# A minibinder against a stress-response A/B barrel protein

The target was a stress-response A/B barrel domain-containing protein from Mortierellaceae.

Target sequence: MAILHTVLFKIKEDSSDEKAKEMMTTIAAFQNQLPELIQSMHSGVDKSAQTQGFSYSFTMIFKNKQDLDTYIASEAHTQFAQKIGYPLIKDAIVVDYEIPGSKF

Starting binder: MTVAEKFVDALDAYERGEMSPDEFAAFLRENGIKMYFEPEGDPNLGTVEYSPEEVAELFKRDPEYARRAIAALLRLNRALLAG

The predicted pose of the binder on its target:
Amino acid sequence: MAILHTVLFKIKEDSSDEKAKEMMTTIAAFQNQLPELIQSMHSGVDKSAQTQGFSYSFTMIFKNKQDLDTYIASEAHTQFAQKIGYPLIKDAIVVDYEIPGSKF
Amino acid sequence: MTVAEKFVDALDAYERGEMSPDEFAAFLRENGIKMYFEPEGDPNLGTVEYSPEEVAELFKRDPEYARRAIAALLRLNRALLAG
């Protein structure tokens, strides 16, 4: 059953939009680096007050939970987290979900 | 209507205050939707499956977390369905 991996980021106050854009570009590149795991992805930026600072988001689609867990443990993701993610991200919301009969 | 379309409708209803945490949990159970959370917000950690009851308990315990998660899911899922 396909699983959707959804993440929202709030970046640290002393960070820049340039670094946030670099972060989002790096995440988008994972689709090319891990095409066997990531079936598709969407991303977005919404700086309206409604998002309360969680302005950056993405959704990735995996064939199953195992492939998602493999992505989380992958070198590409782990290096991103250590080199870009942890230094830039103040807070994140991570929600994954499986929908029966999904065509993703 | 597909389950994905029903999910967007449920997210929208929840965001508008027309669906309670318990009603959202019932929706998840009725449609077989599995949800996984990492409430500490660490993207290096995998998420853990929450039963529908556990989802309701999480949303009641942390309404701001629920509101942020629901709003984000709604926006992203609307974009996915729009194509």
């Amino acid at each position: 059953m396909a699983i959707l991996h959804t993440v929202l980021f709030k970046i640290k106050e002393d960070s820049s939009d340039e670094k946030a854009k670099e972060m989002m570009t790096t995440i988008a590149a994972f689709q090319n680096q891990l095409p066997e795991l990531i079936q598709s992805m969407h991303s977005g930026v919404d700086k309206s007050a409604q998002t309360q600072g969680f302005s950056y988001s993405f959704t990735m689609i995996f064939k199953n939970k195992q492939d998602l867990d493999t992505y989380i443990a992958s070198e590409a993701h782990t290096q991103f987290a250590q080199k870009i993610g942890y230094p830039l991200i103040k807070d994140a919301i991570v929600v994954d979900y499986e929908i029966p009969g999904s065509k993703f | 209507m597909t389950v994905a379309e029903k999910f967007v409708d449920a997210l929208d209803a929840y965001e508008r205050g027309e669906m309670s945490p318990d009603e959202f949990a019932a929706f998840l159970r009725e449609n077989g939707i599995k949800m996984y959370f990492e409430p500490e917000g660490d993207p290096n950690l995998g998420t853990v499956e929450y039963s529908p009851e556990e989802v309701a308990e999480l949303f009641k315990r942390d309404p701001e977390y629920a509101r942020r998660a629901i709003a984000a899911l709604l926006r992203l899922n609307r974009a996915l369905l729009a194509g």

Every structure and binding outcome described here was predicted by computer rather than measured.

## The binder's strand and the loop beyond it

The first mutant carried tyrosine in place of binder Ile33, on the strand, and tryptophan in place of Glu38, in the following loop. In the starting binder, which served as the reference, Ile33 grazed target Glu98, Ile99 and Pro100, and Glu38 grazed target Val94. The mutant underperformed severely in silico. No reliable binding arrangement emerged, so contacts could not explain the result, although either bulky ring may have been hard to accommodate.

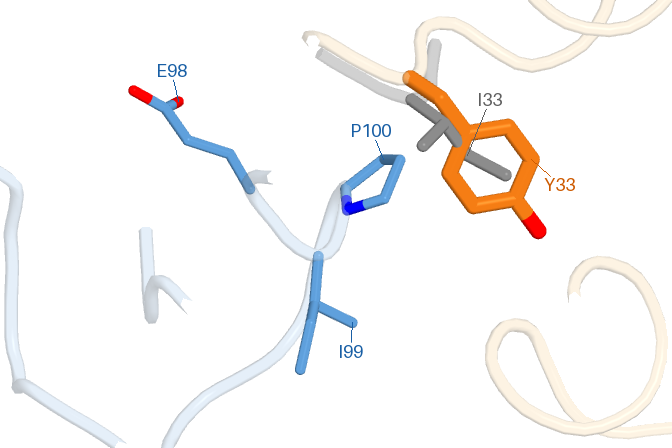
Tyrosine (orange) in place of binder Ile33 (gray), with target Glu98, Ile99 and Pro100 in blue. Here and below, any dashes link polar atoms that lie close in one sampled model; a bond that most other predictions lack is treated as absent in the text.

Phenylalanine was tried in place of Asn44, a loop residue that lay against target Ala81 and hydrogen-bonded to target Tyr86. This mutant outperformed the starting binder in silico and became the reference. The ring settled among target His77, Phe80, Ala81, Gly85, Tyr86 and Ile89, and elsewhere binder Arg68 gained a salt bridge to target Asp91. Burying a ring in this largely nonpolar pocket was probably worth more than the lost hydrogen bond.

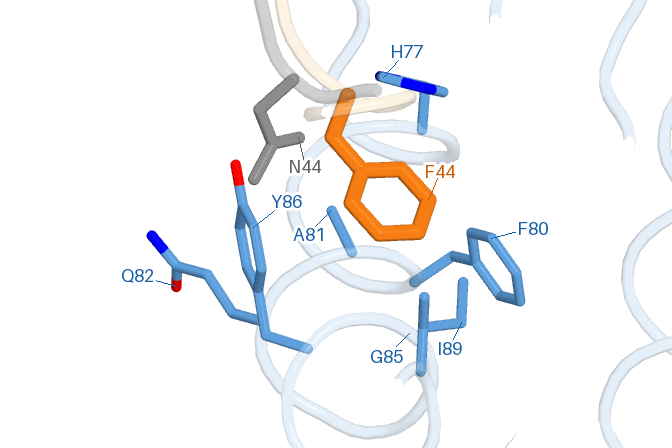
Phenylalanine in place of binder Asn44, with target His77, Phe80, Ala81, Gly85, Tyr86 and Ile89.

Asparagine in place of Ile33, which now rested on target Ile99, was paired with tyrosine in place of Glu64, a helix 4 residue without a steady partner. The pair fell far short of the reference in silico. Asn33 only skimmed target Glu98 and Pro100, Tyr64 found no lasting contact, and binder Phe7 lost hold of target Ile99. Poorer nonpolar packing there was a plausible cause, though the replacements were not tested apart.

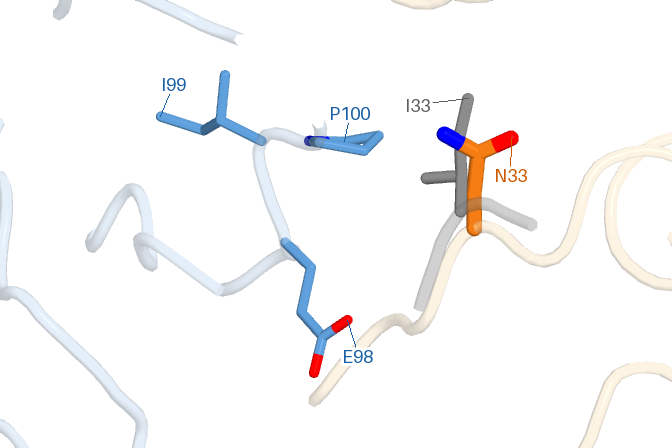
Asparagine in place of binder Ile33, with target Glu98, Ile99 and Pro100.

Another mutant had serine in place of Phe44, the occupant of the pocket around target Phe80 and Tyr86. It underperformed in silico. Serine made only glancing contact with target Ile72 and His77, and binder Asp42 lost its hydrogen bond to target Tyr86. A small polar side chain presumably left the pocket unfilled and the loop less well anchored.

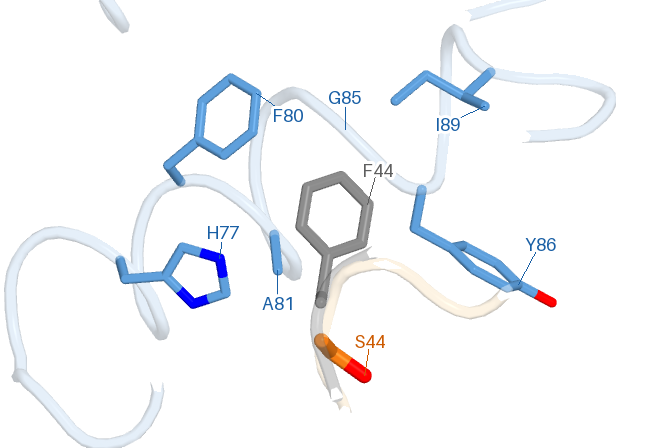
Serine in place of binder Phe44, with target His77, Phe80, Tyr86 and Ile89.

## The binder's helices and the pocket at target Phe80

Glutamate in place of Phe7, in helix 1, came with valine in place of Arg68, in helix 4. Phe7 had covered target Tyr97 and Ile99, while Arg68 lay along target Phe54 and Ile93 and paired with target Asp91. In silico, the combination underperformed the reference. Glu7 retained only target Tyr97, and Val68 kept its nonpolar neighbours but could form no salt bridge. Binder Val3 and Ile33 also parted from target Ile99. Either a charge in a nonpolar cluster or the missing ion pair could have been responsible.

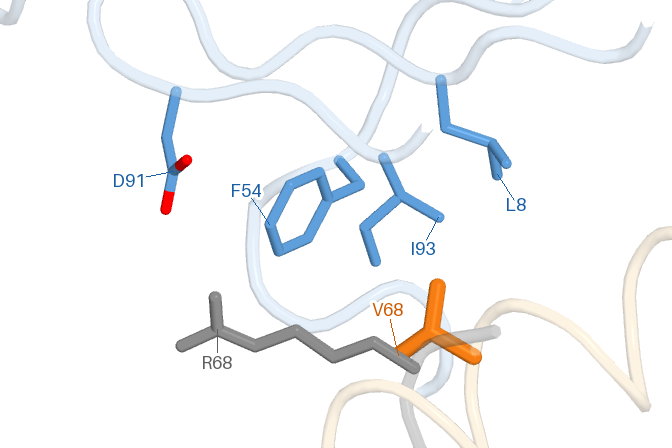
Valine in place of binder Arg68, with target Leu8, Phe54, Asp91 and Ile93.

Tryptophan was then put in place of Phe44, whose ring spanned the target pocket from His77 to Ile89. This mutant underperformed in silico. The indole kept most of the pocket contacts, reaching target Phe9 but losing target His77, while binder Arg68 and Arg75 lost polar links to target Asp91 and Phe54. The larger ring may have shifted the binder's seating, which suggested that fit mattered as well as hydrophobicity.

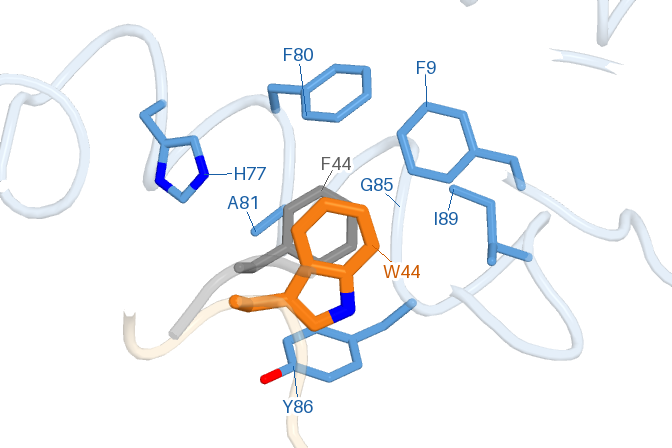
Tryptophan in place of binder Phe44, with target Phe9, His77, Phe80 and Tyr86.

Leucine in place of Ala4, in helix 1, was combined with valine in place of Leu76, in helix 4. Ala4 had scarcely reached target Ile99 and Phe104, and Leu76 had rested on target Thr6. The mutant outperformed the reference in silico, and both replacements joined Phe44 in a new reference. Leu4 fitted against target Tyr97, Ile99 and Phe104, while Val76 met both Thr6 and Thr59 of the target. The longer leucine probably filled a nonpolar gap, and the compact valine may have suited the sheet surface, but their shares could not be separated.

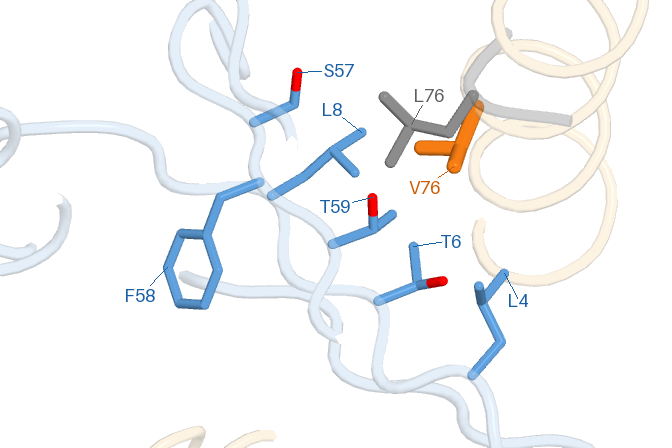
Valine in place of binder Leu76, with target Leu4, Thr6, Leu8 and Thr59.

## The target strand from Val94 to Glu98 and its neighbours

Two loop replacements came together: phenylalanine in place of Gly32 and arginine in place of Thr47. Gly32 had brushed target Glu98 and Pro100, whereas Thr47 touched target Val94 and hydrogen-bonded to target Lys65 and Asp96. The resulting design underperformed in silico. Phe32 leaned on target Pro100, and Arg47 stayed against target Val94 and Asp96 but made none of threonine's hydrogen bonds. Their loss was a likely cost, though removing a flexible glycine may also have strained the binder.

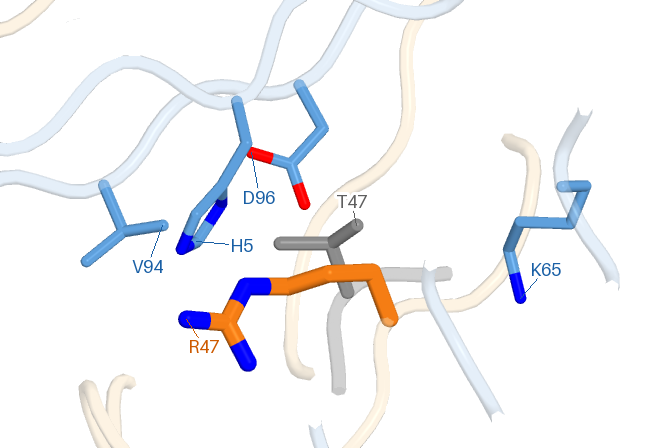
Arginine in place of binder Thr47, with target His5, Lys65, Val94 and Asp96.

Phenylalanine in place of Asn31, in helix 2, accompanied aspartate in place of Lys34, on the strand. Asn31 had only grazed target Pro100, while Lys34 lay against target Glu98 and paired with it backbone to backbone. This mutant underperformed the reference in silico. Phe31 remained peripheral, and Asp34 preserved the backbone hydrogen bond but brought its negative charge close to that of target Glu98. Repulsion was a reasonable explanation, without excluding an effect of the phenylalanine.

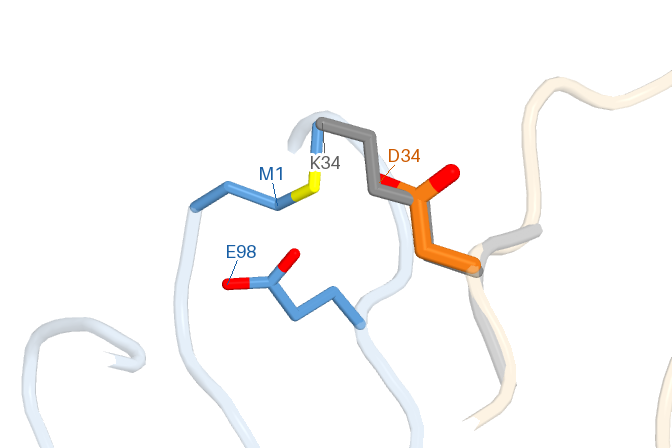
Aspartate in place of binder Lys34, with target Met1 and Glu98.

The next mutant had aspartate in place of Ile33, which contacted target Ile99, and valine in place of Asn77, which hydrogen-bonded from helix 4 to target Tyr97. It underperformed in silico. Asp33 now made a hydrogen bond to that tyrosine, Val77 merely skimmed target Leu4, and the binder's own Leu4 lost target Tyr97 and Ile99. The new bond apparently did not repay the disturbed nonpolar packing, to which either replacement could have contributed.

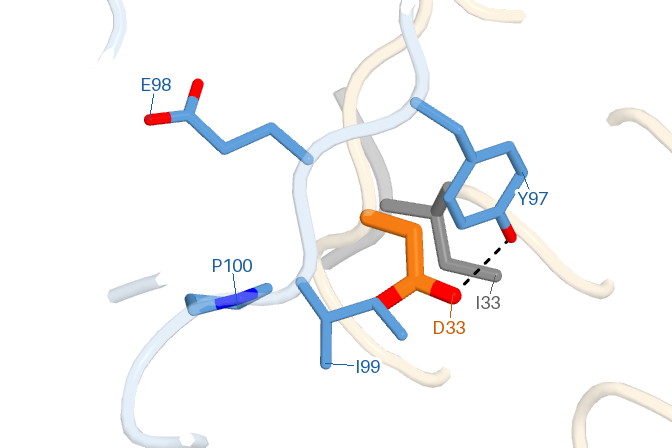
Aspartate in place of binder Ile33, with target Tyr97, Glu98, Ile99 and Pro100.

Tyrosine was tested in place of Leu80, a helix 4 residue lying against target Leu4 and His42. The mutant roughly matched the reference in silico and was not retained. Tyr80 kept target Leu4 and exchanged target His42 for Ile61, seemingly trading one packing contact for another of similar value.

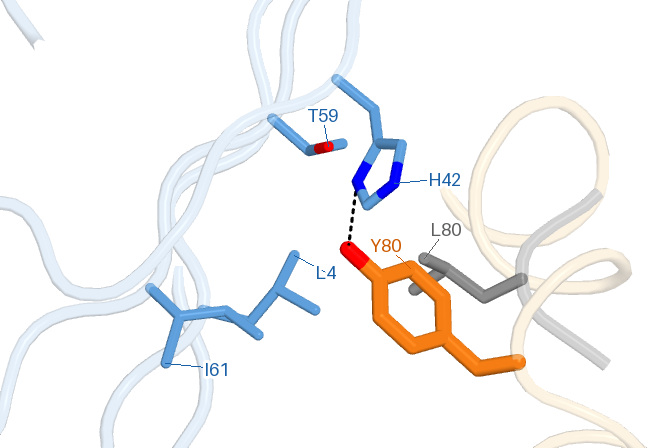
Tyrosine in place of binder Leu80, with target Leu4, His42, Thr59 and Ile61.

Arginine went in place of Lys34, the strand partner of target Glu98. Performance in silico was essentially unchanged, and the reference kept its lysine. Arg34 maintained the backbone pairing and added a salt bridge to the same glutamate. The ion pair may have added little because water competes well for charged groups at a protein surface.

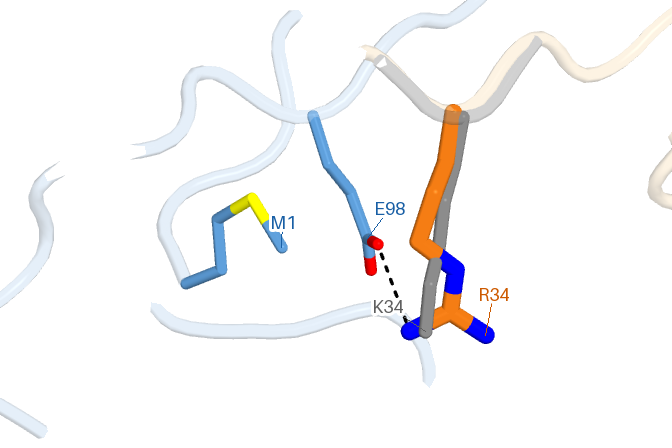
Arginine in place of binder Lys34, with target Met1 and Glu98.

Tyrosine in place of Phe7 was joined by valine in place of Tyr36. Phe7 had covered target Tyr97 and Ile99. Tyr36, on the strand, had touched target Ile3 and Lys65, paired backbones with target Asp96 and hydrogen-bonded to target Glu98. The mutant underperformed by a wide margin in silico, and its position on the target could not be predicted with confidence. Valine could hardly have reproduced tyrosine's reach, and a hydroxyl at position 7 might have been poorly accommodated, but both explanations remained conjecture.

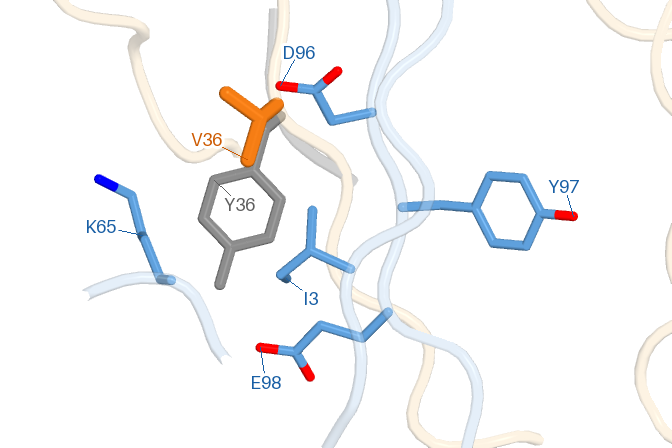
Valine in place of binder Tyr36, with target Ile3, Lys65, Asp96, Tyr97 and Glu98.

## The binder's loop and helix 4

Arginine was introduced in place of Phe44, which in this reference touched target Phe9 as well as the pocket around target Phe80 and Tyr86. In silico, the mutant greatly underperformed. Arg44 had no persistent partner, and binder Asp42 and Pro43 lost target Tyr86 and Phe9, respectively. The pocket probably could not compensate for burying a charge, so this part of the loop came away.

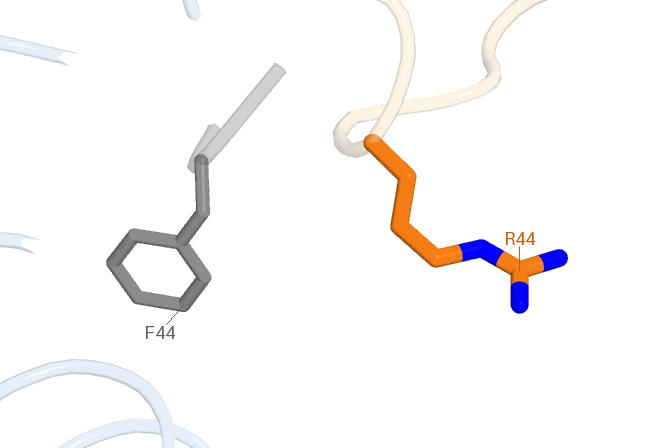
Arginine in place of binder Phe44, with the reference binder laid onto the new pose and no target residue near enough to draw.

Helix 4 received tyrosine in place of Arg75 and leucine in place of Asn77. Arg75 had touched target Leu8 and Thr51 and hydrogen-bonded to the target backbone at Phe54 and Ser55, while Asn77 bonded to target Tyr97. The pair performed on a par with the reference in silico and was not carried forward. Tyr75 hydrogen-bonded to target Asp46 and lay against target Gln50 and Thr51, and Leu77 still contacted target Tyr97. The new interactions may have offset those given up.

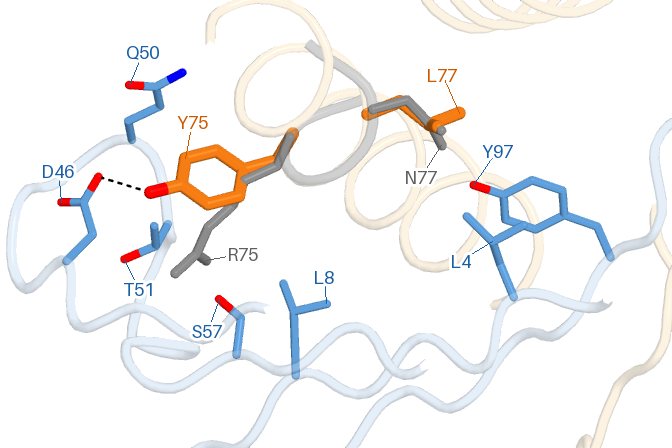
Tyrosine and leucine in place of binder Arg75 and Asn77, with target Leu8, Asp46, Gln50, Thr51 and Tyr97.

Glycine was tried in place of Thr47, the loop's hydrogen-bonding partner for target Lys65 and Asp96. This single replacement underperformed in silico. Gly47 hardly reached either residue, and binder Arg68 lost its salt bridge to target Asp91. Threonine probably both supplied a well-placed hydroxyl and restrained the loop, neither of which glycine could do.

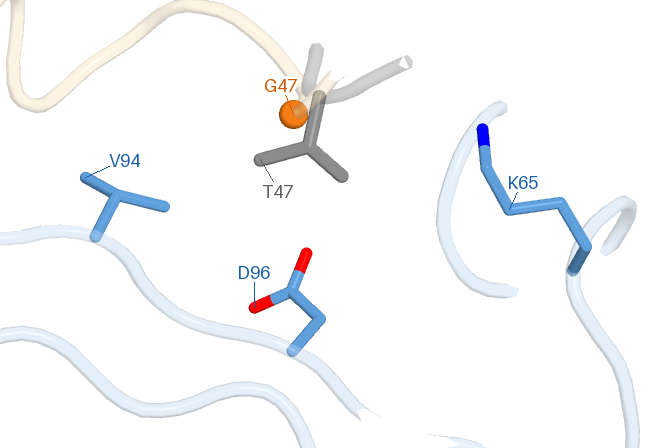
Glycine in place of binder Thr47, with target Lys65, Val94 and Asp96.

## Helix 2 and the adjoining binder strand

Aspartate went in place of Glu23, a helix 2 residue with no regular contact with the target. Mutant and reference were about level in silico, so the reference stood. Asp23 likewise stayed clear of the target, although binder Leu4 lost contact with target Tyr97. Shortening an acidic side chain outside the interface presumably changed little.

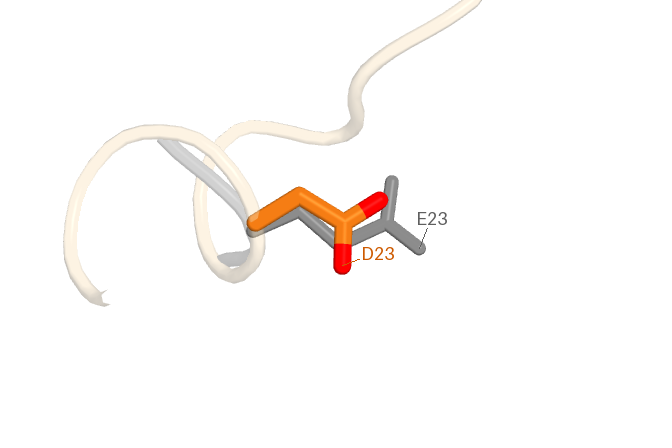
Aspartate in place of binder Glu23, with no target residue near enough to draw.

Arginine in place of Ile33 was combined with serine in place of Glu38. Ile33 had rested on target Ile99, and Glu38 had just reached target Val94. The mutant underperformed heavily in silico. Arg33 spread across target Met1, Tyr97, Glu98 and Pro100, Ser38 remained marginal, and binder Leu4 and Phe7 both lost target Ile99. Disruption of the nonpolar cluster seemed the likelier cause, though the serine's role was not isolated.

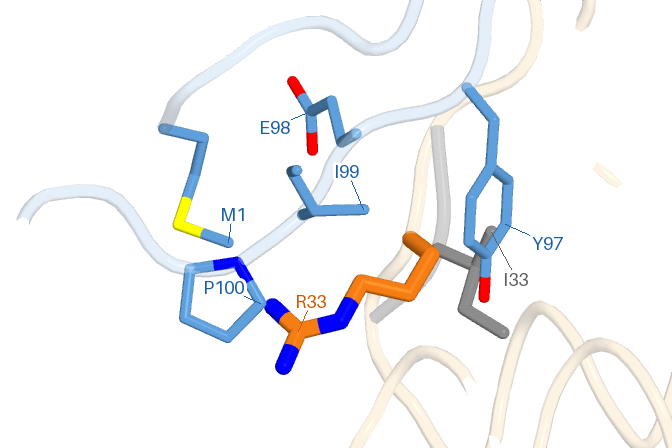
Arginine in place of binder Ile33, with target Met1, Tyr97, Glu98, Ile99 and Pro100.

Methionine was tested in place of Asn31, which brushed target Pro100 from helix 2. The replacement made no appreciable difference in silico and was not kept. Met31 touched the proline just as lightly, suggesting that this position lay too far out for added hydrophobicity to help.

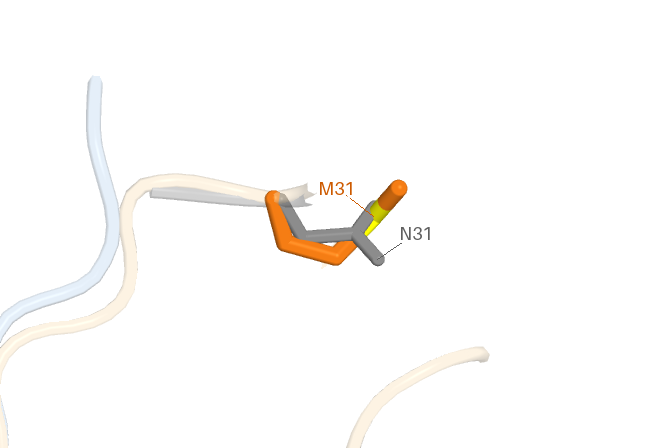
Methionine in place of binder Asn31, with no target residue near enough to draw.

## The interface as a whole

The best design carried leucine in place of Ala4, phenylalanine in place of Asn44 and valine in place of Leu76. It far outperformed the starting binder in silico, and its interface was predicted with confidence.

Final binder: MTVLEKFVDALDAYERGEMSPDEFAAFLRENGIKMYFEPEGDPFLGTVEYSPEEVAELFKRDPEYARRAIAALLRVNRALLAG

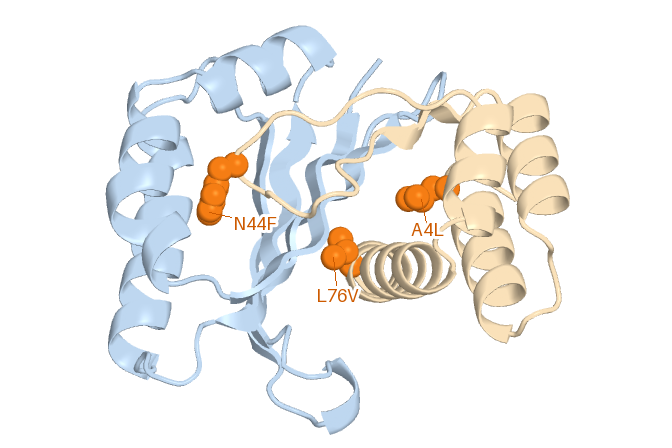
The final complex, with the target pale blue, the binder pale orange and the side chains that differ from the start as orange spheres.

The predictions favored phenylalanine at binder position 44, in the pocket around target Phe80 and Tyr86, over small polar residues, tryptophan and especially arginine. They also favored nonpolar cover for the patch at target Tyr97, Ile99 and Phe104, supplied by binder Val3, Leu4, Phe7 and Ile33. Every mutant with a more polar or charged residue at position 7 or 33 underperformed, although each carried a second replacement.

Along the target strand, the preferred designs kept backbone pairing through binder positions 34 and 36, with lysine or arginine at the first and tyrosine at the second, and a hydrogen-bonding threonine at position 47. On binder helix 4, they retained Arg68 opposite target Asp91 and a compact valine at position 76. Tyrosine at position 80 was tolerated, as was Tyr75 together with Leu77, while single changes at the outlying positions 23 and 31 offered no gain.

For stronger predicted binding, the changes to avoid were charges in either nonpolar patch, an acidic residue facing target Glu98, and replacements that gave up the contacts of binder Tyr36 or Thr47.